A nanobody against a MarR family regulator, change by change

Let us begin with a glutamate. It sits on a helix of our target, a putative MarR family transcriptional regulator from Chloroflexota, and our starting nanobody gathers a cluster of polar side chains around it. We will follow a ranked series of variants of that nanobody. Every structure and every effect on binding here is computed rather than measured, and may be mistaken.

Here is the target: MNASNQTCAQTILDTVPIIIQAIRVEMRRERMHDLSVPQFRTLAYIARHPGCSLSDVAEFIGLTLPSMSVLINGLVVQGLVLRQTSLIDRRRITLTLTEAGSDVYQRARQGTIAWLQRLLEPLSEEERQTIVRAMELLRPIFVAEMLEQKSESVEKESTRT

And here is the starting nanobody: QVQLQESGGGLVQPGGSLRLSCAASGFIDDDDYLNWVRQAPGEGREWVSSINLLSGNTYYADSVKGRFTIARDNVKNTLYLLMDSLKSDDTAVYYCARSEYLARDYERLFESWGQGTQVTVSS

A model of the two together, with the target as the first chain:
Amino acid sequence: MNASNQTCAQTILDTVPIIIQAIRVEMRRERMHDLSVPQFRTLAYIARHPGCSLSDVAEFIGLTLPSMSVLINGLVVQGLVLRQTSLIDRRRITLTLTEAGSDVYQRARQGTIAWLQRLLEPLSEEERQTIVRAMELLRPIFVAEMLEQKSESVEKESTRT
Amino acid sequence: QVQLQESGGGLVQPGGSLRLSCAASGFIDDDDYLNWVRQAPGEGREWVSSINLLSGNTYYADSVKGRFTIARDNVKNTLYLLMDSLKSDDTAVYYCARSEYLARDYERLFESWGQGTQVTVSS
Repeated sequence: MNASNQTCAQTILDTVPIIIQAIRVEMRRERMHDLSVPQFRTLAYIARHPGCSLSDVAEFIGLTLPSMSVLINGLVVQGLVLRQTSLIDRRRITLTLTEAGSDVYQRARQGTIAWLQRLLEPLSEEERQTIVRAMELLRPIFVAEMLEQKSESVEKESTRT
Repeated sequence: QVQLQESGGGLVQPGGSLRLSCAASGFIDDDDYLNWVRQAPGEGREWVSSINLLSGNTYYADSVKGRFTIARDNVKNTLYLLMDSLKSDDTAVYYCARSEYLARDYERLFESWGQGTQVTVSS
């Protein structure tokens, strides 16, 4: 019936966890990249969305608000993230990277990219472009899904007074 | 924040060609997308084409594949849409927009819209 859709879904489910685990192992092996995957993704999100809220990051990372708060507090203590009260809405906490946070993130990012480049070297240029196109197609699907869930979570949060 | 300004619209006969331009100023991330989106009279917005600024990969709606070409001039920081074999159905206001992701039908992902340029295909 829709065998290509089923095959695509199975391939994603079977492949993505392997990629995540391989990156996690490589990041822990390098001393200069001693960020956990959640920490790295947190810094990456904030780098791309300066001034985002704690709940934005929590939803993206897939952590509860208390767990995300603990992670963010650790990054603030390390001097990597700046937490401020929003000037527009004083009940909102906004997050930005410090210069040190940006440097740590960029260094970890570059080291991980260099390692990935070595793994991808045997592929042809066409094969690498196929992978790039596949990733570009996948990301908005899941971003749109997470935005829908964020709307639901915001409504639940405002009714919990 | 990037600012976008379209130009190059006009009146053209069916089967004709036209080149739209989108001048970008301000900051834009190298992994962002620049997009062409159009809106016909009385219709919703329709995604036309996208390019990723890092990979250079291009994407097209089925309705324009083989007829339209998206291209970028990095030196002039200008996005182009080359439109060939124009049809009356291509009549619309054409907008340039920025997105973080390949938005396509996810309209809420488009950001930083230009003012638009009118394209009219009429005999």

Residues are numbered sequentially along each chain, without an antibody scheme, which makes our glutamate Glu136. It accepts hydrogen bonds from the binder's Tyr33, in the CDR1 loop, and from Ser55, Asn57 and Tyr59, in CDR2. The target's Arg48 forms salt bridges with the binder's Asp32 and Glu100, while CDR3 covers a largely nonpolar stretch of the target from Pro140 to Leu147. Each candidate is made from the best design so far, which for now is the starting one.

1. Our first candidate has tyrosine in place of both Thr58, in CDR2, and Arg104, in CDR3. The prediction is that this is likely a setback. Beforehand, Thr58 only grazes the target's Arg133, and Arg104 its Leu137. Afterward, the nanobody cannot be placed on the target with confidence, so we have no new contacts to read. Such light contacts do not explain the result, and neither change is kept.

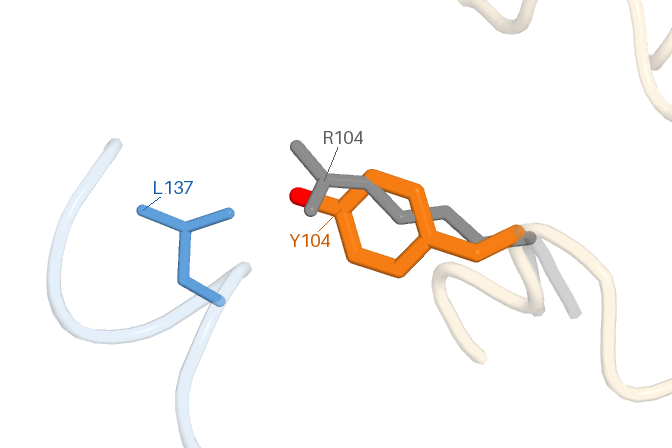
Tyrosine in place of Arg104, laid onto the earlier design's pose near the target's Leu137, with the old side chain gray, the new one orange and the target's residues blue. Dashes in these pictures mark polar contacts in a single prediction; the discussion ignores those that don't recur across predictions.

2. Next we have asparagine in place of Asp32, in CDR1, and lysine in place of Ser55, in CDR2. As modelled, this variant probably binds the target worse. Asp32 pairs with the target's Arg48, and Ser55 hydrogen bonds to its Glu136. Asparagine gives up the charge that a salt bridge needs, and lysine, though opposite in charge to glutamate, may be too long for the serine's spot. With no reliable pose we cannot separate those effects, and we drop both changes.

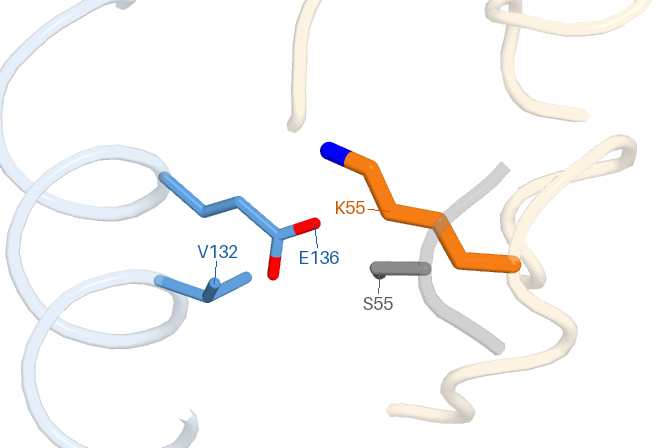
Lysine in place of Ser55, beside the target's Val132 and Glu136.

3. Now take leucine in place of Asn57, in CDR2. Predicted binding strength seems lower than for the best design so far. The asparagine lies against the target's Arg133 and hydrogen bonds to Glu136, whereas the leucine variant finds no convincing position. Leucine is similar in size but has no polar group, which suggests that the amide matters here. Asn57 stays.

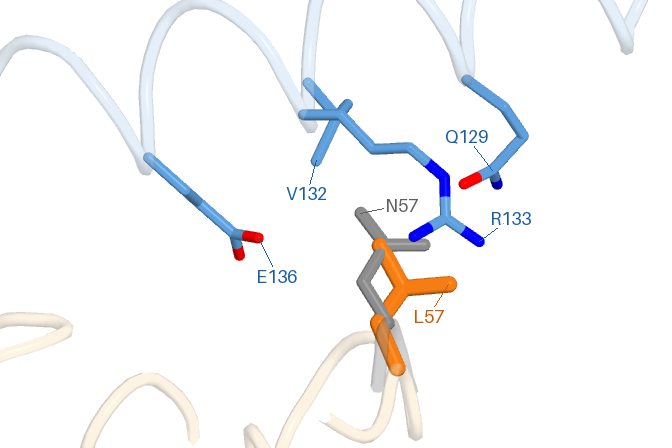
Leucine in place of Asn57, with the target's Gln129, Val132, Arg133 and Glu136.

4. In CDR3, we try phenylalanine in place of Leu102. Our model estimates that this diminishes binding. The leucine just brushes the target's Glu136, Leu137 and Pro140, so you might think a larger side chain would fill the gap. Yet the placement of the complex becomes uncertain, perhaps because a rigid ring is the wrong shape for that space. We keep the leucine.

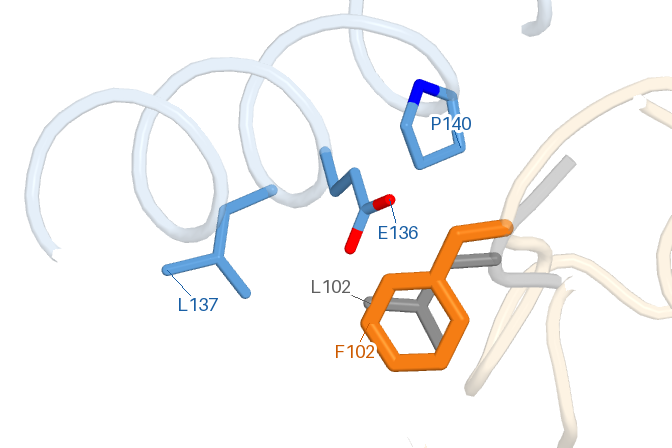
Phenylalanine in place of Leu102, near the target's Glu136, Leu137 and Pro140.

5. Still in CDR3, this candidate has isoleucine in place of Glu100 and glutamate in place of Tyr101. The pair is predicted to be a step backward. Glu100 makes a salt bridge with the target's Arg48 and a hydrogen bond to His49, and Tyr101 rests on Arg139, Pro140 and Val143. No trustworthy pose emerges for the variant. Plausibly it mismatches both sites, offering hydrocarbon to polar partners and a charge to a mostly nonpolar patch. Neither change goes forward.

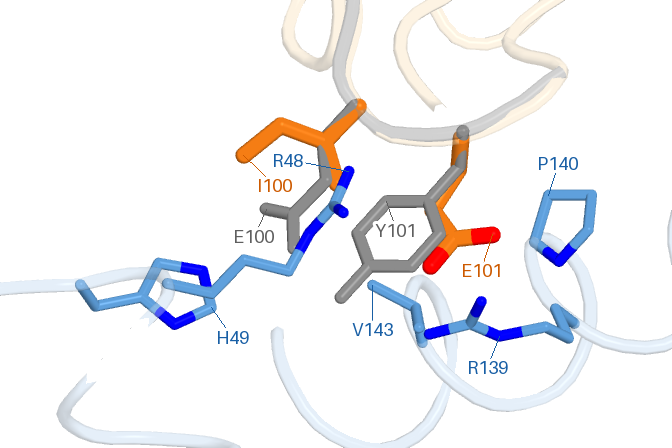
Isoleucine in place of Glu100 and glutamate in place of Tyr101, laid onto the earlier design's pose with the target's Arg48, His49, Arg139, Pro140 and Val143.

6. Back in CDR2, consider aspartate in place of Ser55 with asparagine in place of Thr58. This variant probably binds worse, by the calculation. The serine donates a hydrogen bond to the target's Glu136, while the threonine hardly reaches Arg133. The new complex is too uncertain to inspect, but aspartate would set one negative charge beside another. That makes it the likelier culprit, though it is not tested alone, and both changes are discarded.

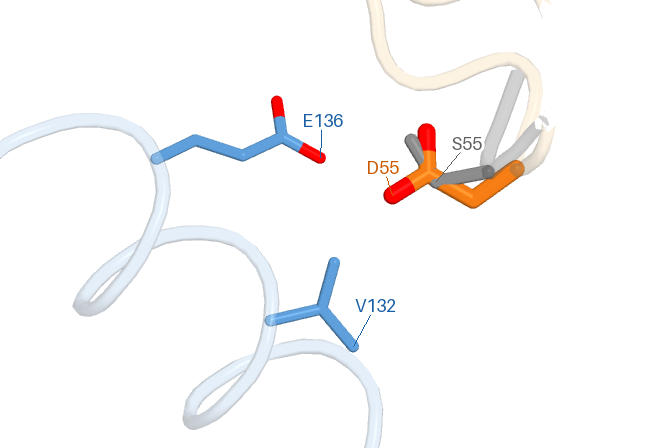
Aspartate in place of Ser55, laid onto the earlier design's pose beside the target's Val132 and Glu136.

7. Here is phenylalanine in place of Tyr106, in CDR3. Computed binding seems weaker than for the best design so far. The tyrosine sits against the target's Pro140, Ile141 and Ala144. Phenylalanine keeps the ring and lacks only the hydroxyl, yet the variant has no dependable pose. The contacts do not tell us why, and Tyr106 remains.

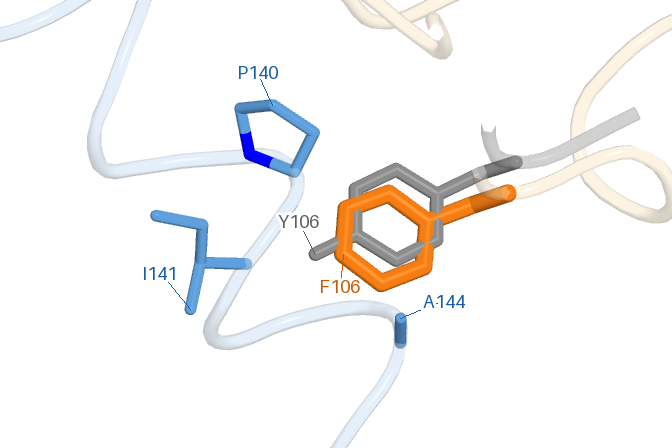
Phenylalanine in place of Tyr106, with the target's Pro140, Ile141 and Ala144.

8. We turn to CDR1, with phenylalanine in place of Asp29 and asparagine in place of Tyr33. This is likely an improvement, the model says. Where Asp29 only skims the target's Arg48, Phe29 packs against it, and aromatic rings are generally good partners for arginine. Asn33, meanwhile, gives up the tyrosine's hydrogen bond and packing with Glu136 and makes no lasting contact. Elsewhere, the binder's Arg108 gains a salt bridge with the target's Glu148, and the binder's Leu109 settles onto Pro140. It is tempting to credit the new ring, but the changes come together, and we carry both forward.

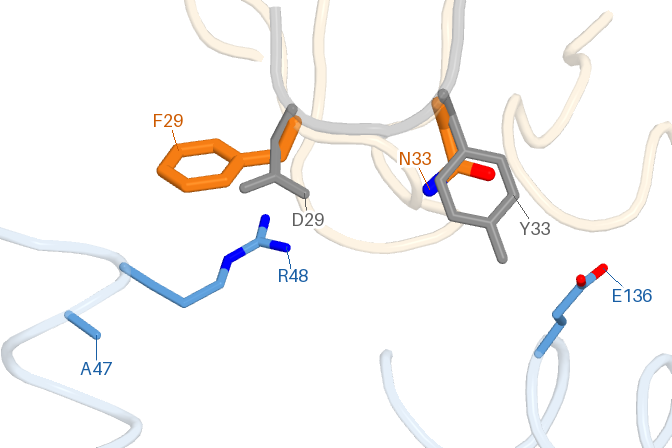
Phenylalanine in place of Asp29 and asparagine in place of Tyr33, with the target's Ala47, Arg48 and Glu136.

9. On that background comes leucine in place of Tyr59, in CDR2. This variant is expected to bind the target far worse. In the best design so far, the tyrosine leans on the target's Arg133 and hydrogen bonds to Glu136. With leucine, the nanobody has no clear placement. Leucine offers neither a flat ring nor a hydroxyl at that reach, and losing both roles at once may explain so large a drop. Tyr59 is retained.

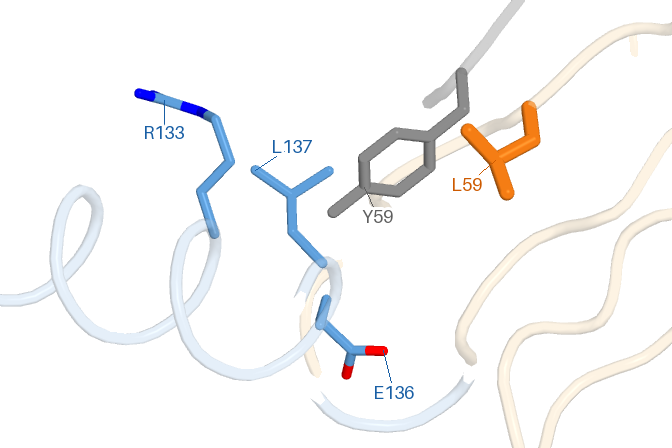
Leucine in place of Tyr59, near the target's Arg133, Glu136 and Leu137.

10. In the same loop, we have serine in place of Asn52. Predicted binding strength seems higher than for the best design so far. The asparagine merely rests against the target's Glu136, whereas the serine hydrogen bonds to it, presumably because the shorter side chain puts its hydroxyl at a suitable distance. Notice that the gain comes even though the binder's Arg108 loses its salt bridge with Glu148. Ser52 goes forward.

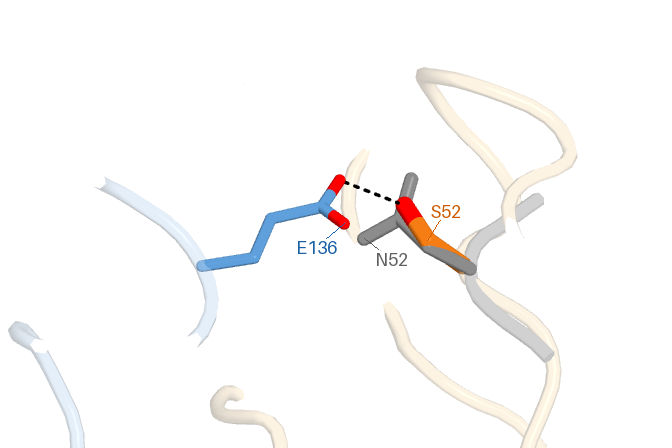
Serine in place of Asn52, beside the target's Glu136.

11. This candidate combines phenylalanine in place of Leu102 with tyrosine in place of Arg104, both in CDR3. Our model estimates that they greatly diminish binding. Both original residues lightly touch the target's Leu137, with the leucine also near Glu136 and Pro140, and the variant cannot be positioned reliably. Two added rings may crowd the helix. That fits candidates 1 and 4, although the tyrosine is never tried alone. We keep neither.

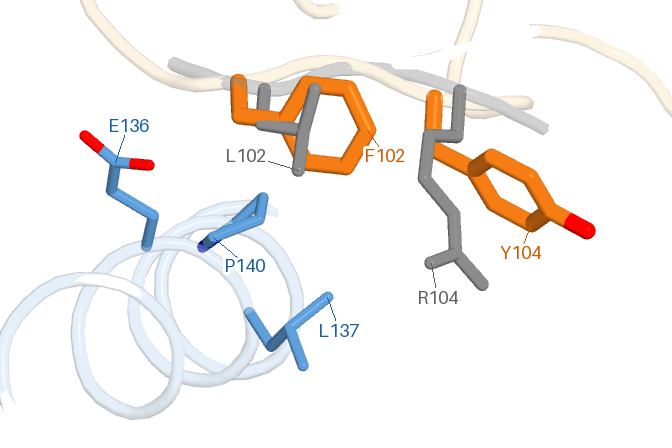
Phenylalanine in place of Leu102 and tyrosine in place of Arg104, with the target's Glu136, Leu137 and Pro140.

12. Now we have phenylalanine in place of Asn33, in CDR1, and histidine in place of Arg108, in CDR3. The prediction makes this a likely improvement. Asn33 has no steady partner, while Phe33 packs against the target's Glu136, returning a ring to where tyrosine began. His108 lies against the target's Leu147, just as the arginine does. The added packing is a plausible reason, but the histidine could contribute too, and both join the best design so far.

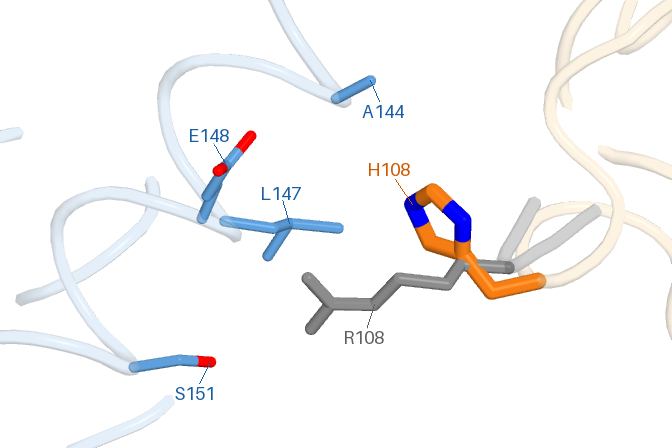
Histidine in place of Arg108, with the target's Ala144, Leu147, Glu148 and Ser151.

13. Next is isoleucine in place of Leu109, in CDR3. In the model, this variant probably binds less well. The leucine presses on the target's Pro140, which the isoleucine scarcely reaches. These side chains have the same atoms, but isoleucine branches closer to the backbone, so shape seems to be the issue. Leu109 stays.

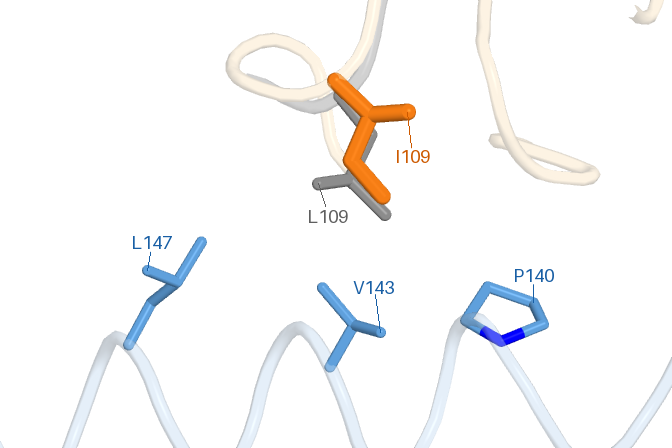
Isoleucine in place of Leu109, near the target's Pro140, Val143 and Leu147.

14. Consider proline in place of Glu100, in CDR3. Modelled binding strength seems lower than for the best design so far. The glutamate packs against the target's Arg48, pairs with its charge and hydrogen bonds to His49. Proline manages only glancing contact with Arg48 and Arg139. The lost polar interactions are the likely cause, and proline may also constrain the loop. The change is set aside.

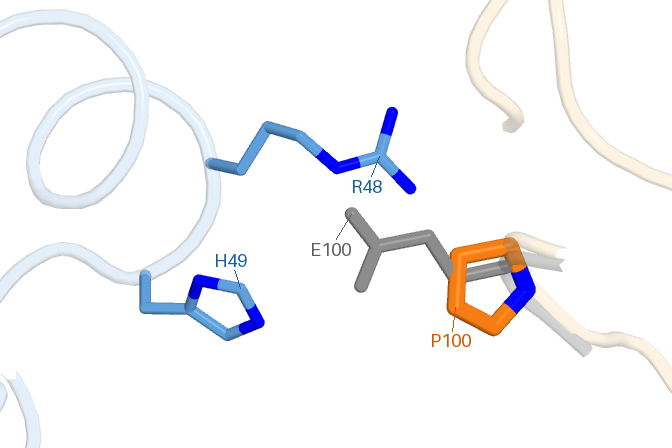
Proline in place of Glu100, beside the target's Arg48 and His49.

15. At the same position, we try serine in place of Glu100. Our model estimates that this weakens binding. Serine does hydrogen bond to the target's Arg48, but the salt bridge, the packing and the bond to His49 are gone. Together with the proline result, this suggests that the site rewards glutamate's charge and reach. We keep Glu100.

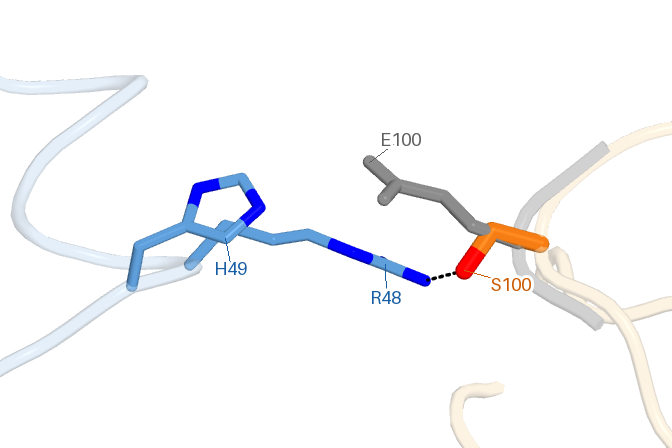
Serine in place of Glu100, beside the target's Arg48 and His49.

The best design overall is therefore candidate 12, which is predicted to bind far better than the start and has a confidently modelled interface. It carries phenylalanine in place of both Asp29 and Tyr33, serine in place of Asn52 and histidine in place of Arg108.

Here is its sequence: QVQLQESGGGLVQPGGSLRLSCAASGFIFDDDFLNWVRQAPGEGREWVSSISLLSGNTYYADSVKGRFTIARDNVKNTLYLLMDSLKSDDTAVYYCARSEYLARDYEHLFESWGQGTQVTVSS

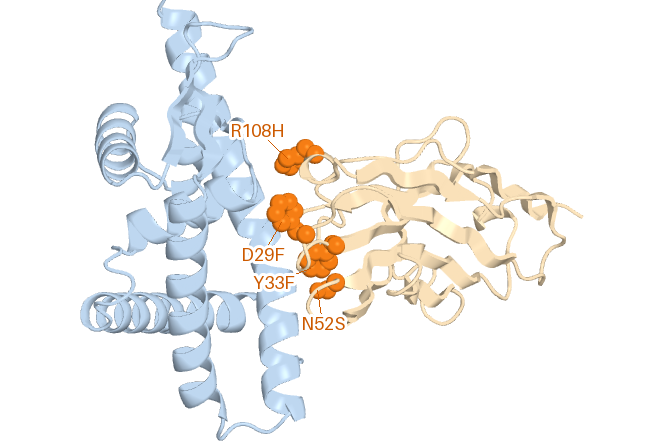
The whole final complex, with the target pale blue, the binder pale orange and the side chains that differ from the start as orange spheres.

So what does this target want from a binder? Around its Glu136, the predictions favor neutral hydrogen bond donors: small serines at binder positions 52 and 55, along with Asn57 and Tyr59, which also lie against the target's Arg133. Phe33 adds a ring beside the glutamate. Around the target's Arg48, they favor acidic partners, with the binder's Asp31, Asp32 and Glu100 forming salt bridges and Phe29 packing alongside, although the binder's Arg98 leaves a like charge nearby. From the target's Leu137 to Leu147, they favor rings and well fitted nonpolar side chains: the binder's Tyr101, Leu102, Tyr106, His108 and Leu109. Remember that Phe29, Phe33 and His108 are supported only as parts of paired changes.

The predictions advise against leucine at binder positions 57 and 59, against giving up the glutamate at 100 and, less certainly, against a charge of either sign at 55. On the nonpolar stretch, they disfavor even modest departures: phenylalanine at 102 or 106, and isoleucine at 109.